# Mutating a nanobody against a Sphingomonas NTF2 family protein

The target was a nuclear transport factor 2 (NTF2) family protein from Sphingomonas: MHRIPAALLILTPLIPVAAQTPTVPDLAELRGAADAFRIAQERGDKAELERLLAPDFLFVRASGRVGDRREFIDGFTAPGIKLDPIRVSDPLLIRVSAEVAIVGGEAWLRGTQNGAALAQHYRFNDTFARRGGRWQVVYTQITPLPL

The binder began as this nanobody (VHH): QVQLVETGGGLVQPGGSLRLSCTASGFPFSYYGMNWVRQAPGKGLEWLSGIDSGGNITYYADSVKGRFTISRDNAKNTLYLQMNSLQPDDTAVYFCAKELNDFFSFVGVVGGFSYWGQGTQVTVSS

This is the structural model for those sequences.
């Protein structure tokens, strides 16, 4: 009877998927990115919108029409737009799972385009992804509400 | 080519009712908010009512609130204005108007619509 010597067993490991948990700094950074995104819209700040929007960004209008990153930027940077500070609900509705976050709330947008008054009240849902150490907006959807 | 064609105007007695229609073509109607405006003889344009792209949110000028009802049928590319309790000062040419763009919503549209039709005459007279 040969006893097989104890050899180093090399098991085929299942590579574990690393779980990611948000930290307090991540939540503060997410809130900062959400504020920057609102302010970039208010100001029609093209450079800041380009920094905050992911290359694969999509948005869904009140009509249900899907638009891309270029359309979103062109919309807020169009000539003759003057927006008041966008009022948002407090507290915001936040969900974070690993490198993905949802920031939602209500918003009241007012201003003019070429002297024509504009006003919107809507519930928004902004989806952020943390990429390269920062939060970027990958998706926005709005539900229109009465003024 | 964007086209808006208003119909349903006519002569009515005070207290009467009319239903205006506006048939749209040349653009994706369901993407845009729509409005009714009027122009009384010798006067400027007066905004009356607006409706969002989905037909769920409506707005009215105080002068018509409770008497006029805006609606839309996106399957038929048609906007409506039901006008009740008409009075002589409602006499005007009535126009439908497409919002300037599908990005923002506009209220009290002076200069905020990109196209309107030829209008339909409404005359309220004894």
């Amino acid at each position: 009877m040969h006893r097989i010597p104890a050899a180093l067993l090399i098991l085929t490991p299942l590579i574990p998927v690393a779980a990611q948990t948000p930290t307090v700094p991540d939540l503060a950074e997410l809130r900062g990115a959400a504020d920057a995104f609102r302010i970039a819209q208010e100001r029609g700040d093209k450079a800041e919108l380009e920094r905050l929007l992911a290359p694969d960004f999509l948005f869904v209008r009140a009509s249900g029409r899907v638009g891309d990153r270029r359309e979103f930027i062109d919309g807020f940077t169009a000539p003759g737009i003057k927006l008041d500070p966008i009022r948002v609900s407090d507290p915001l509705l936040i969900r974070v799972s690993a490198e993905v976050a949802i920031v939602g709330g209500e918003a009241w947008l007012r201003g003019t385009q070429n002297g024509a008054a504009l006003a919107q009240h809507y519930r928004f849902n902004d989806t952020f992804a943390r990429r390269g150490g920062r939060w970027q907006v990958v998706y926005t959807q709005i539900t229109p509400l009465p003024l | 080519q964007v086209q808006l064609v208003e119909t349903g105007g006519g002569l009515v007695q005070p207290g009467g009712s009319l239903r205006l229609s506006c048939t749209a073509s040349g653009f994706p109607f369901s993407y845009y908010g729509m409005n009714w405006v009027r122009q009384a003889p010798g006067k400027g344009l007066e905004w009356l009512s607006g409706i969002d792209s989905g037909g769920n949110i409506t707005y009215y000028a105080d002068s018509v609130k409770g008497r006029f009802t805006i609606s839309r049928d996106n399957a038929k590319n048609t906007l409506y204005l039901q006008m009740n309790s008409l009075q002589p000062d409602d006499t005007a040419v009535y126009f439908c108007a497409k919002e300037l763009n599908d990005f923002f919503s506009f209220v009290g549209v002076v200069g905020g619509f990109s196209y309107w039709g030829q209008g339909t005459q409404v005359t309220v007279s004894s």

Numbering runs sequentially along each chain, not by an antibody scheme. Every structure and change in binding was computed rather than measured.

## The site

The nanobody's CDR3 loop supplied most of the starting interface. Its Phe103 lay against target Phe59, Phe72, Gly75 and Phe76, and its Phe104 against target Phe76, Ile81, Leu109 and Leu118. Its Asp102 paired with target Arg61 and Arg65, while its backbone hydrogen-bonded to a target strand at Ala117 and Ala119. CDR1 reached target Arg65, and CDR2 met target Ser63 and the tail from Pro144 to Leu147.

Each mutant was built on the best design so far and compared with it.

## S105G

Incorporating S105G was predicted to reduce affinity sharply. In CDR3, Ser105 had rested against target Gln120 and made a backbone hydrogen bond to target Ala119. The mutant could not be placed reliably. Glycine can make the same bond, but its flexibility may have loosened the loop.

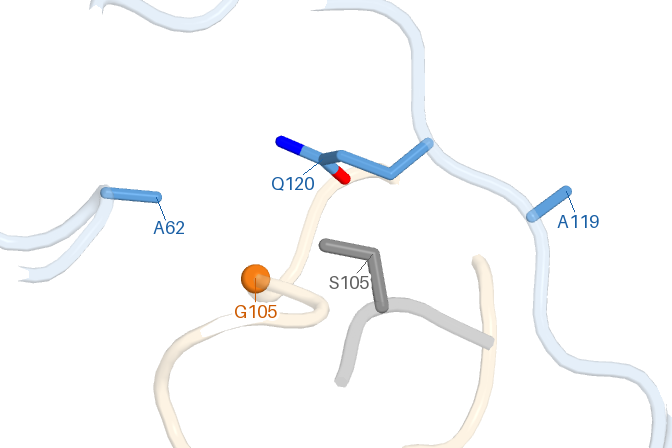
S105G near target Ala119 and Gln120, with the old side chain in gray, the new in orange and target residues in blue. Throughout, dashed lines are the polar contacts of just the one model drawn; only those that persist from model to model count as bonds in the text.

## S105T+F106E

The binder with S105T+F106E was a far weaker predicted hit than the start and had no dependable pose. In CDR3, Phe106 had covered target Gln113, Ala116 and Leu118. Glutamate probably suits that partly nonpolar patch poorly, though the branched threonine at binder position 105 may also have contributed.

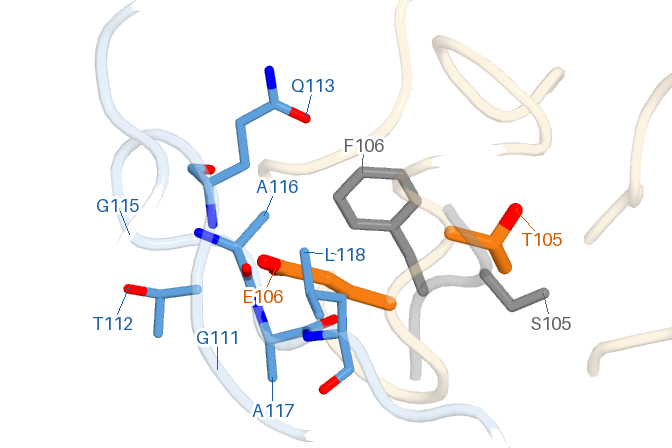
S105T+F106E laid onto the earlier pose, with target Gln113, Ala116 and Leu118.

## V110K

V110K greatly weakened predicted affinity. Val110 in CDR3 had made no lasting contact with the target, and the mutant's placement was uncertain, so the contacts do not explain the loss.

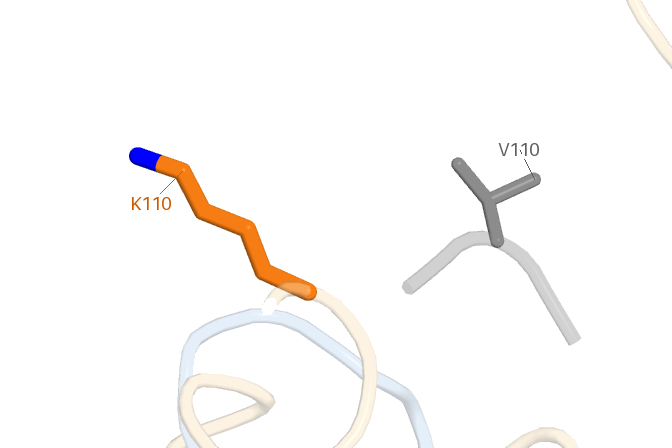
V110K laid onto the earlier pose, with no target residue close enough to draw.

## Y31D

For predicted binding, Y31D was highly detrimental. Tyr31 in CDR1 had leaned on target Arg65. Aspartate might seem a natural partner for arginine, yet no reliable pose emerged, suggesting that a short acid could not replace the broad tyrosine ring.

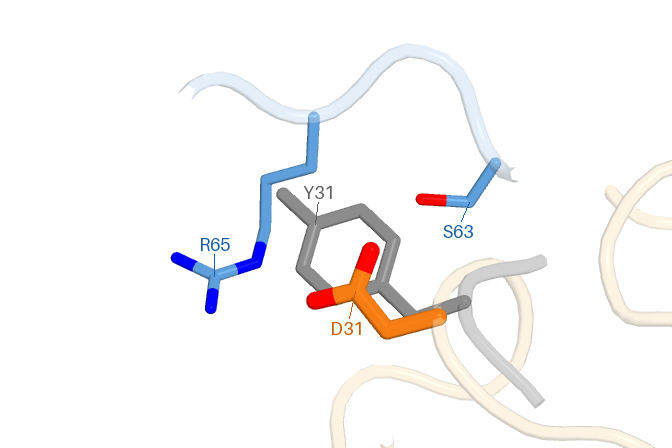
Y31D beside target Ser63 and Arg65.

## D102E+F106G

Introducing D102E+F106G was expected to cut affinity steeply. It lengthened the binder acid that formed salt bridges with target Arg61 and Arg65, and removed the ring lying on target Gln113, Ala116 and Leu118. Either change could explain why the mutant found no convincing pose.

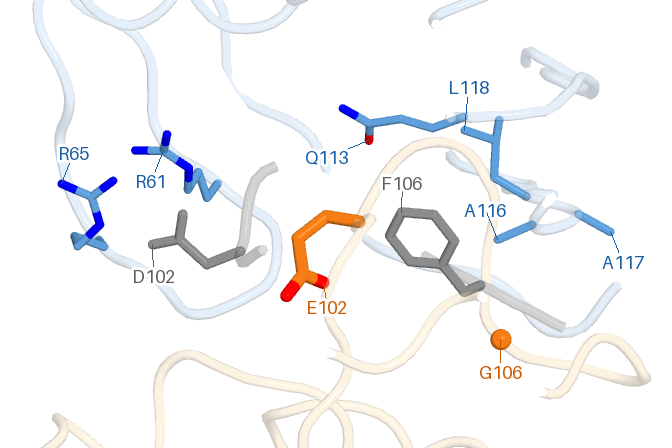
D102E+F106G laid onto the earlier pose, with target Arg61, Arg65, Gln113 and Leu118.

## Y31L

The Y31L binder was modelled as a much weaker hit than the start, with no trustworthy placement. Neither leucine nor aspartate had substituted for tyrosine against target Arg65, so the ring or its hydroxyl may matter more than general hydrophobicity.

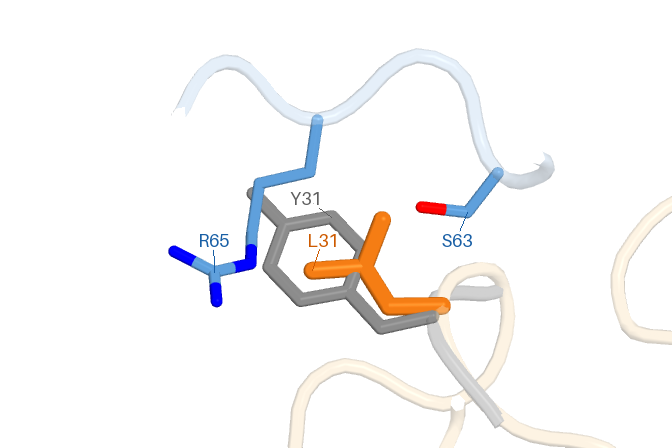
Y31L laid onto the earlier pose, beside target Ser63 and Arg65.

## D52E+F106L

D52E+F106L severely weakened computed affinity and left the pose unresolved. Asp52 in CDR2 had only grazed target Pro144, whereas binder Phe106 had sat on target Gln113, Ala116 and Leu118. Leucine may cover that patch less well than a flat ring, but the two mutations were not tested separately.

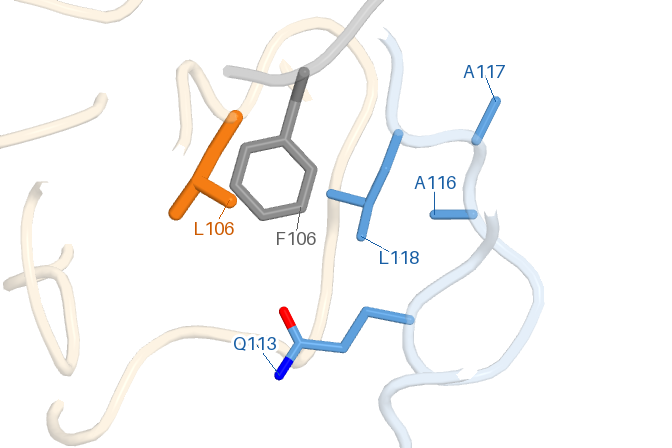
F106L with target Gln113, Ala116 and Leu118.

## S30R

As far as predicted binding went, S30R was beneficial, and this mutant became the best design so far. In CDR1, Arg30 only brushed target Ser63, as serine had, but neighbouring Tyr31 gained a contact with that same target residue. The benefit may therefore have been indirect.

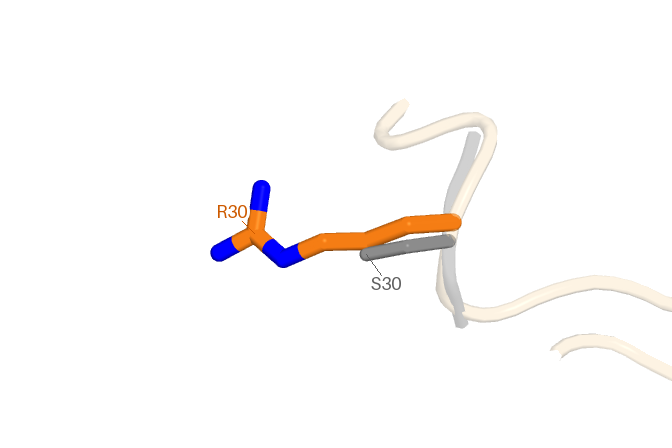
S30R, with no target residue close enough to draw.

## V109T

Adding V109T to the S30R design was predicted to leave affinity about the same, and it was not kept. Val109 in CDR3 had skimmed target Ala117, while threonine settled against target Ala116, apparently an even exchange.

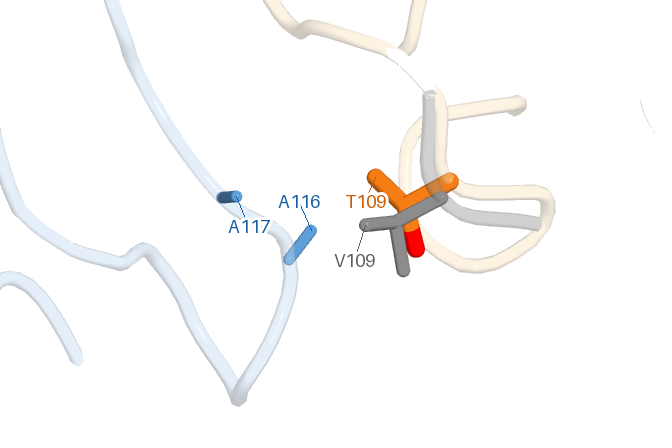
V109T beside target Ala116 and Ala117.

## V107S

The binder with V107S was a far weaker predicted hit than the S30R design. There, Val107 in CDR3 had contacted target Ala119 and Leu147 and shared a backbone hydrogen bond with target Ala117. The mutant lacked a reliable pose, perhaps because small, polar serine lost the nonpolar packing that supported this pairing.

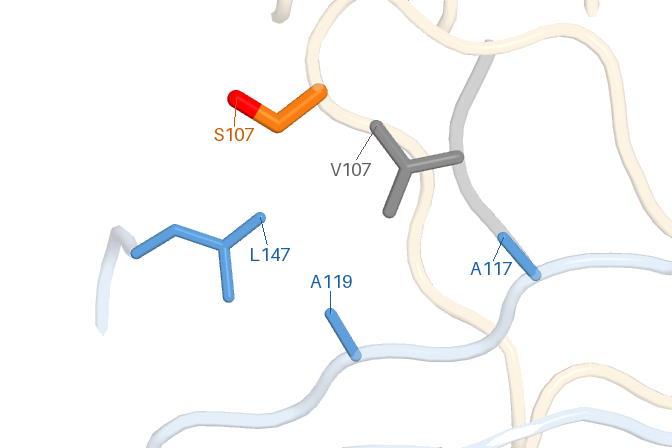
V107S laid onto the earlier pose, with target Ala117, Ala119 and Leu147.

## P28T+S53A

P28T+S53A improved predicted affinity, and both mutations were carried forward with S30R. Neither proline nor threonine at CDR1 position 28 held a steady contact, and Ala53 in CDR2 met target Ser63 as serine had. The contacts do not explain the gain, and neither mutation can be credited alone.

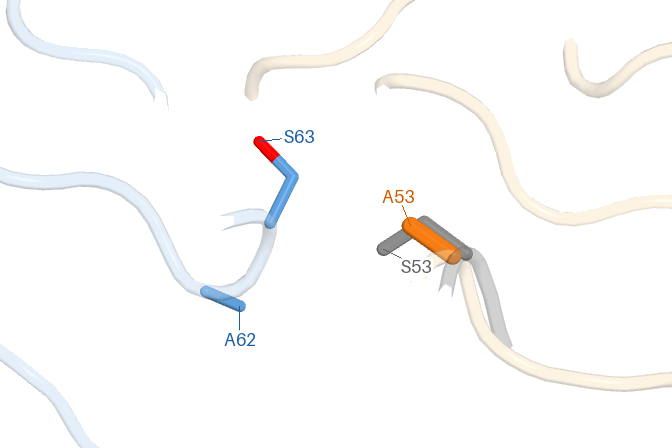
S53A beside target Ala62 and Ser63.

## S105F+G111L

For modelled binding, S105F+G111L was strongly detrimental. Binder Phe105 kept the backbone bond to target Ala119 but lost serine's contact with target Gln120. Also in CDR3, Leu111 gave up glycine's faint touch on target Ala116, and Asn101 lost its hydrogen bond to target Gln113. Added bulk at either position may have shifted the loop.

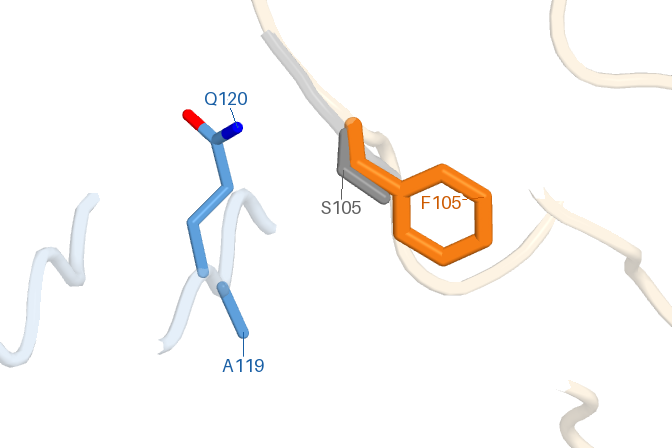
S105F beside target Ala119 and Gln120.

## S105V

Incorporating S105V was predicted to reduce affinity. Valine preserved the backbone bond to target Ala119 and the contact with target Gln120, and binder Val107 even gained packing against target Ala117. These contacts do not account for the decline, although serine's small, polar side chain may suit the position better.

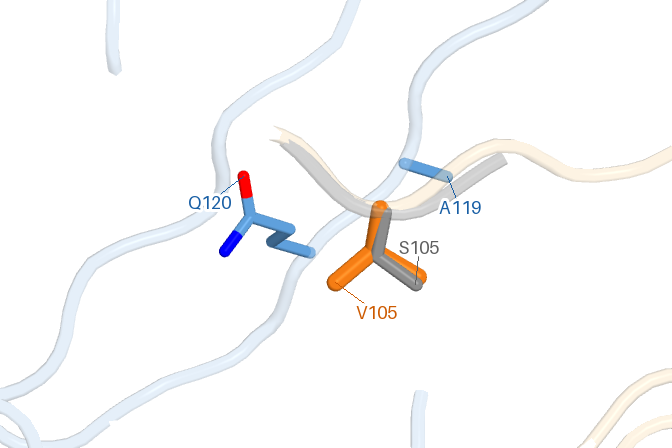
S105V beside target Ala119 and Gln120.

## D102E+V109W

The binder with D102E+V109W was computed to be a much weaker hit than the best design so far. Its Glu102 retained the salt bridges to target Arg61 and Arg65 but lost the backbone hydrogen bond to Arg61. Its Trp109 lay on target Ala116, where valine had by now been resting on Ala117. Target Gln120 gained a hydrogen bond from the backbone of binder Phe103 but lost its packing with binder Ser105. One or both larger side chains may have distorted the fit.

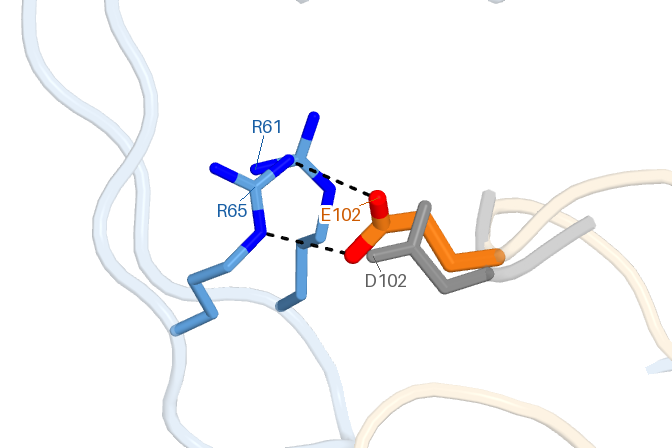
D102E with target Arg61 and Arg65.

## Y31F+F103R

Y31F+F103R greatly weakened expected affinity, and no dependable pose remained. Binder Phe103 had nestled among target Phe59, Phe72, Gly75 and Phe76, where burying a charged arginine would probably be costly. Removing the hydroxyl of binder Tyr31, beside target Arg65, may also have mattered.

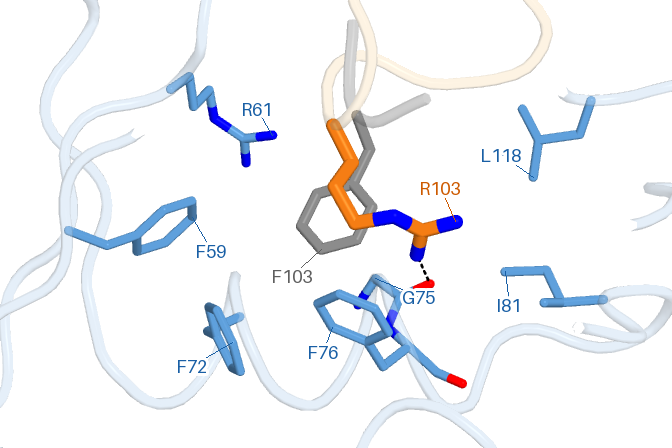
F103R among target Phe59, Phe72, Gly75 and Phe76.

## N101F+D102I

As for predicted binding, N101F+D102I was very harmful. Binder Asn101 had hydrogen-bonded to target Gln113, and binder Asp102 had paired with target Arg61 and Arg65. Nonpolar side chains can do neither, which may be why the mutant could not be placed with confidence.

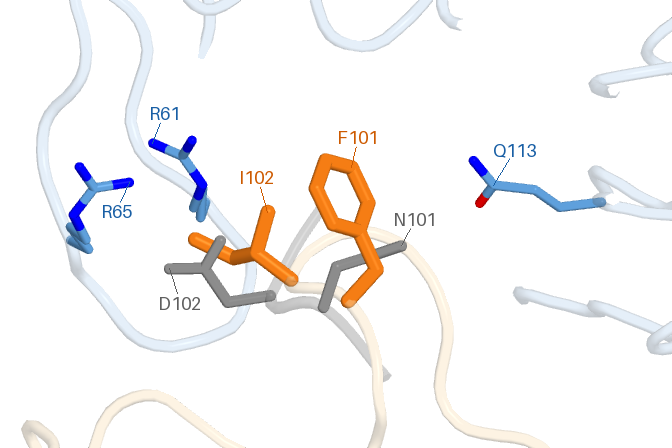
N101F+D102I laid onto the earlier pose, with target Arg61, Arg65 and Gln113.

## V109T on P28T+S30R+S53A

Incorporating V109T into this background was predicted to boost affinity, and it was kept. Valine had rested on target Ala117. Threonine contacted both Ala116 and Ala117 and hydrogen-bonded to the latter's backbone. Threonine resembles valine in shape but carries a hydroxyl, and this bond, absent from the earlier V109T mutant, may explain the different outcome.

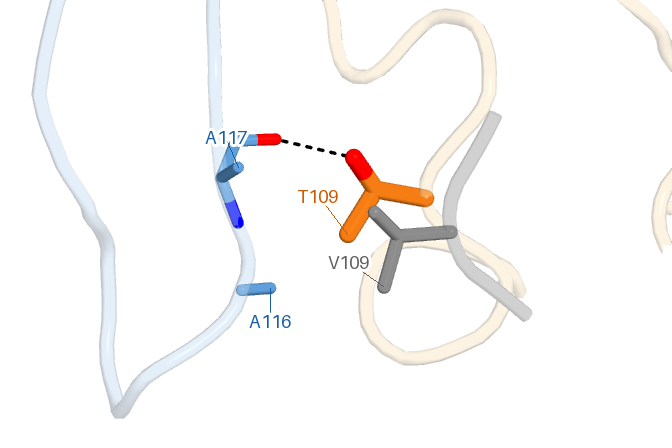
V109T with target Ala116 and Ala117.

## The best design overall

The best design carried P28T+S30R+S53A+V109T and was predicted to bind far better than the start, with a confidently modelled interface.

Its sequence was: QVQLVETGGGLVQPGGSLRLSCTASGFTFRYYGMNWVRQAPGKGLEWLSGIDAGGNITYYADSVKGRFTISRDNAKNTLYLQMNSLQPDDTAVYFCAKELNDFFSFVGTVGGFSYWGQGTQVTVSS

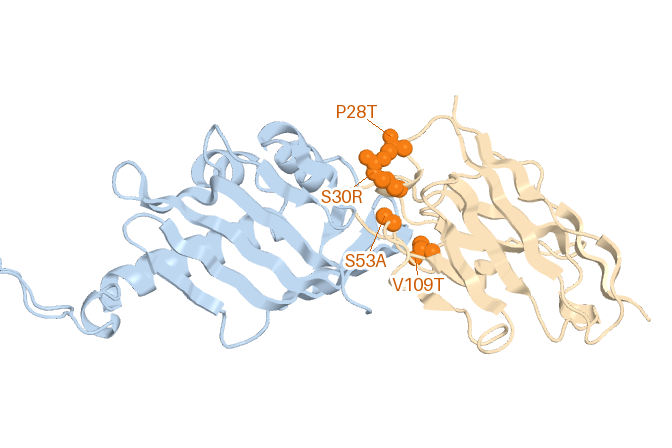
The final complex, with the target in pale blue, the binder in pale orange and side chains that differ from the start as orange spheres.

## What this target wants from a binder

The predictions favored a CDR3 with phenylalanines at 103, 104 and 106 against the target's largely nonpolar surface, although 104 was never varied and the others changed only in double mutants. Around them, they favored Asn101 for target Gln113, Asp102 for target Arg61 and Arg65, and a small Ser105 and nonpolar Val107 along the target strand. Threonine at binder position 109 helped in the background where it bonded to the target backbone.

Outside CDR3, the favored binder kept Tyr31 against target Arg65, with the unvaried Ile57 and Tyr59 on the target's tail. It also carried Arg30 and the Thr28 and Ala53 pair, whose benefits had no clear direct contact behind them.

The predictions argued against replacing binder Ser105 or Tyr31, making position 107 small and polar, or placing lysine at 110. With less certainty about individual positions, they also disfavored charging or shrinking the CDR3 aromatics, lengthening Asp102, and making positions 101 and 102 nonpolar.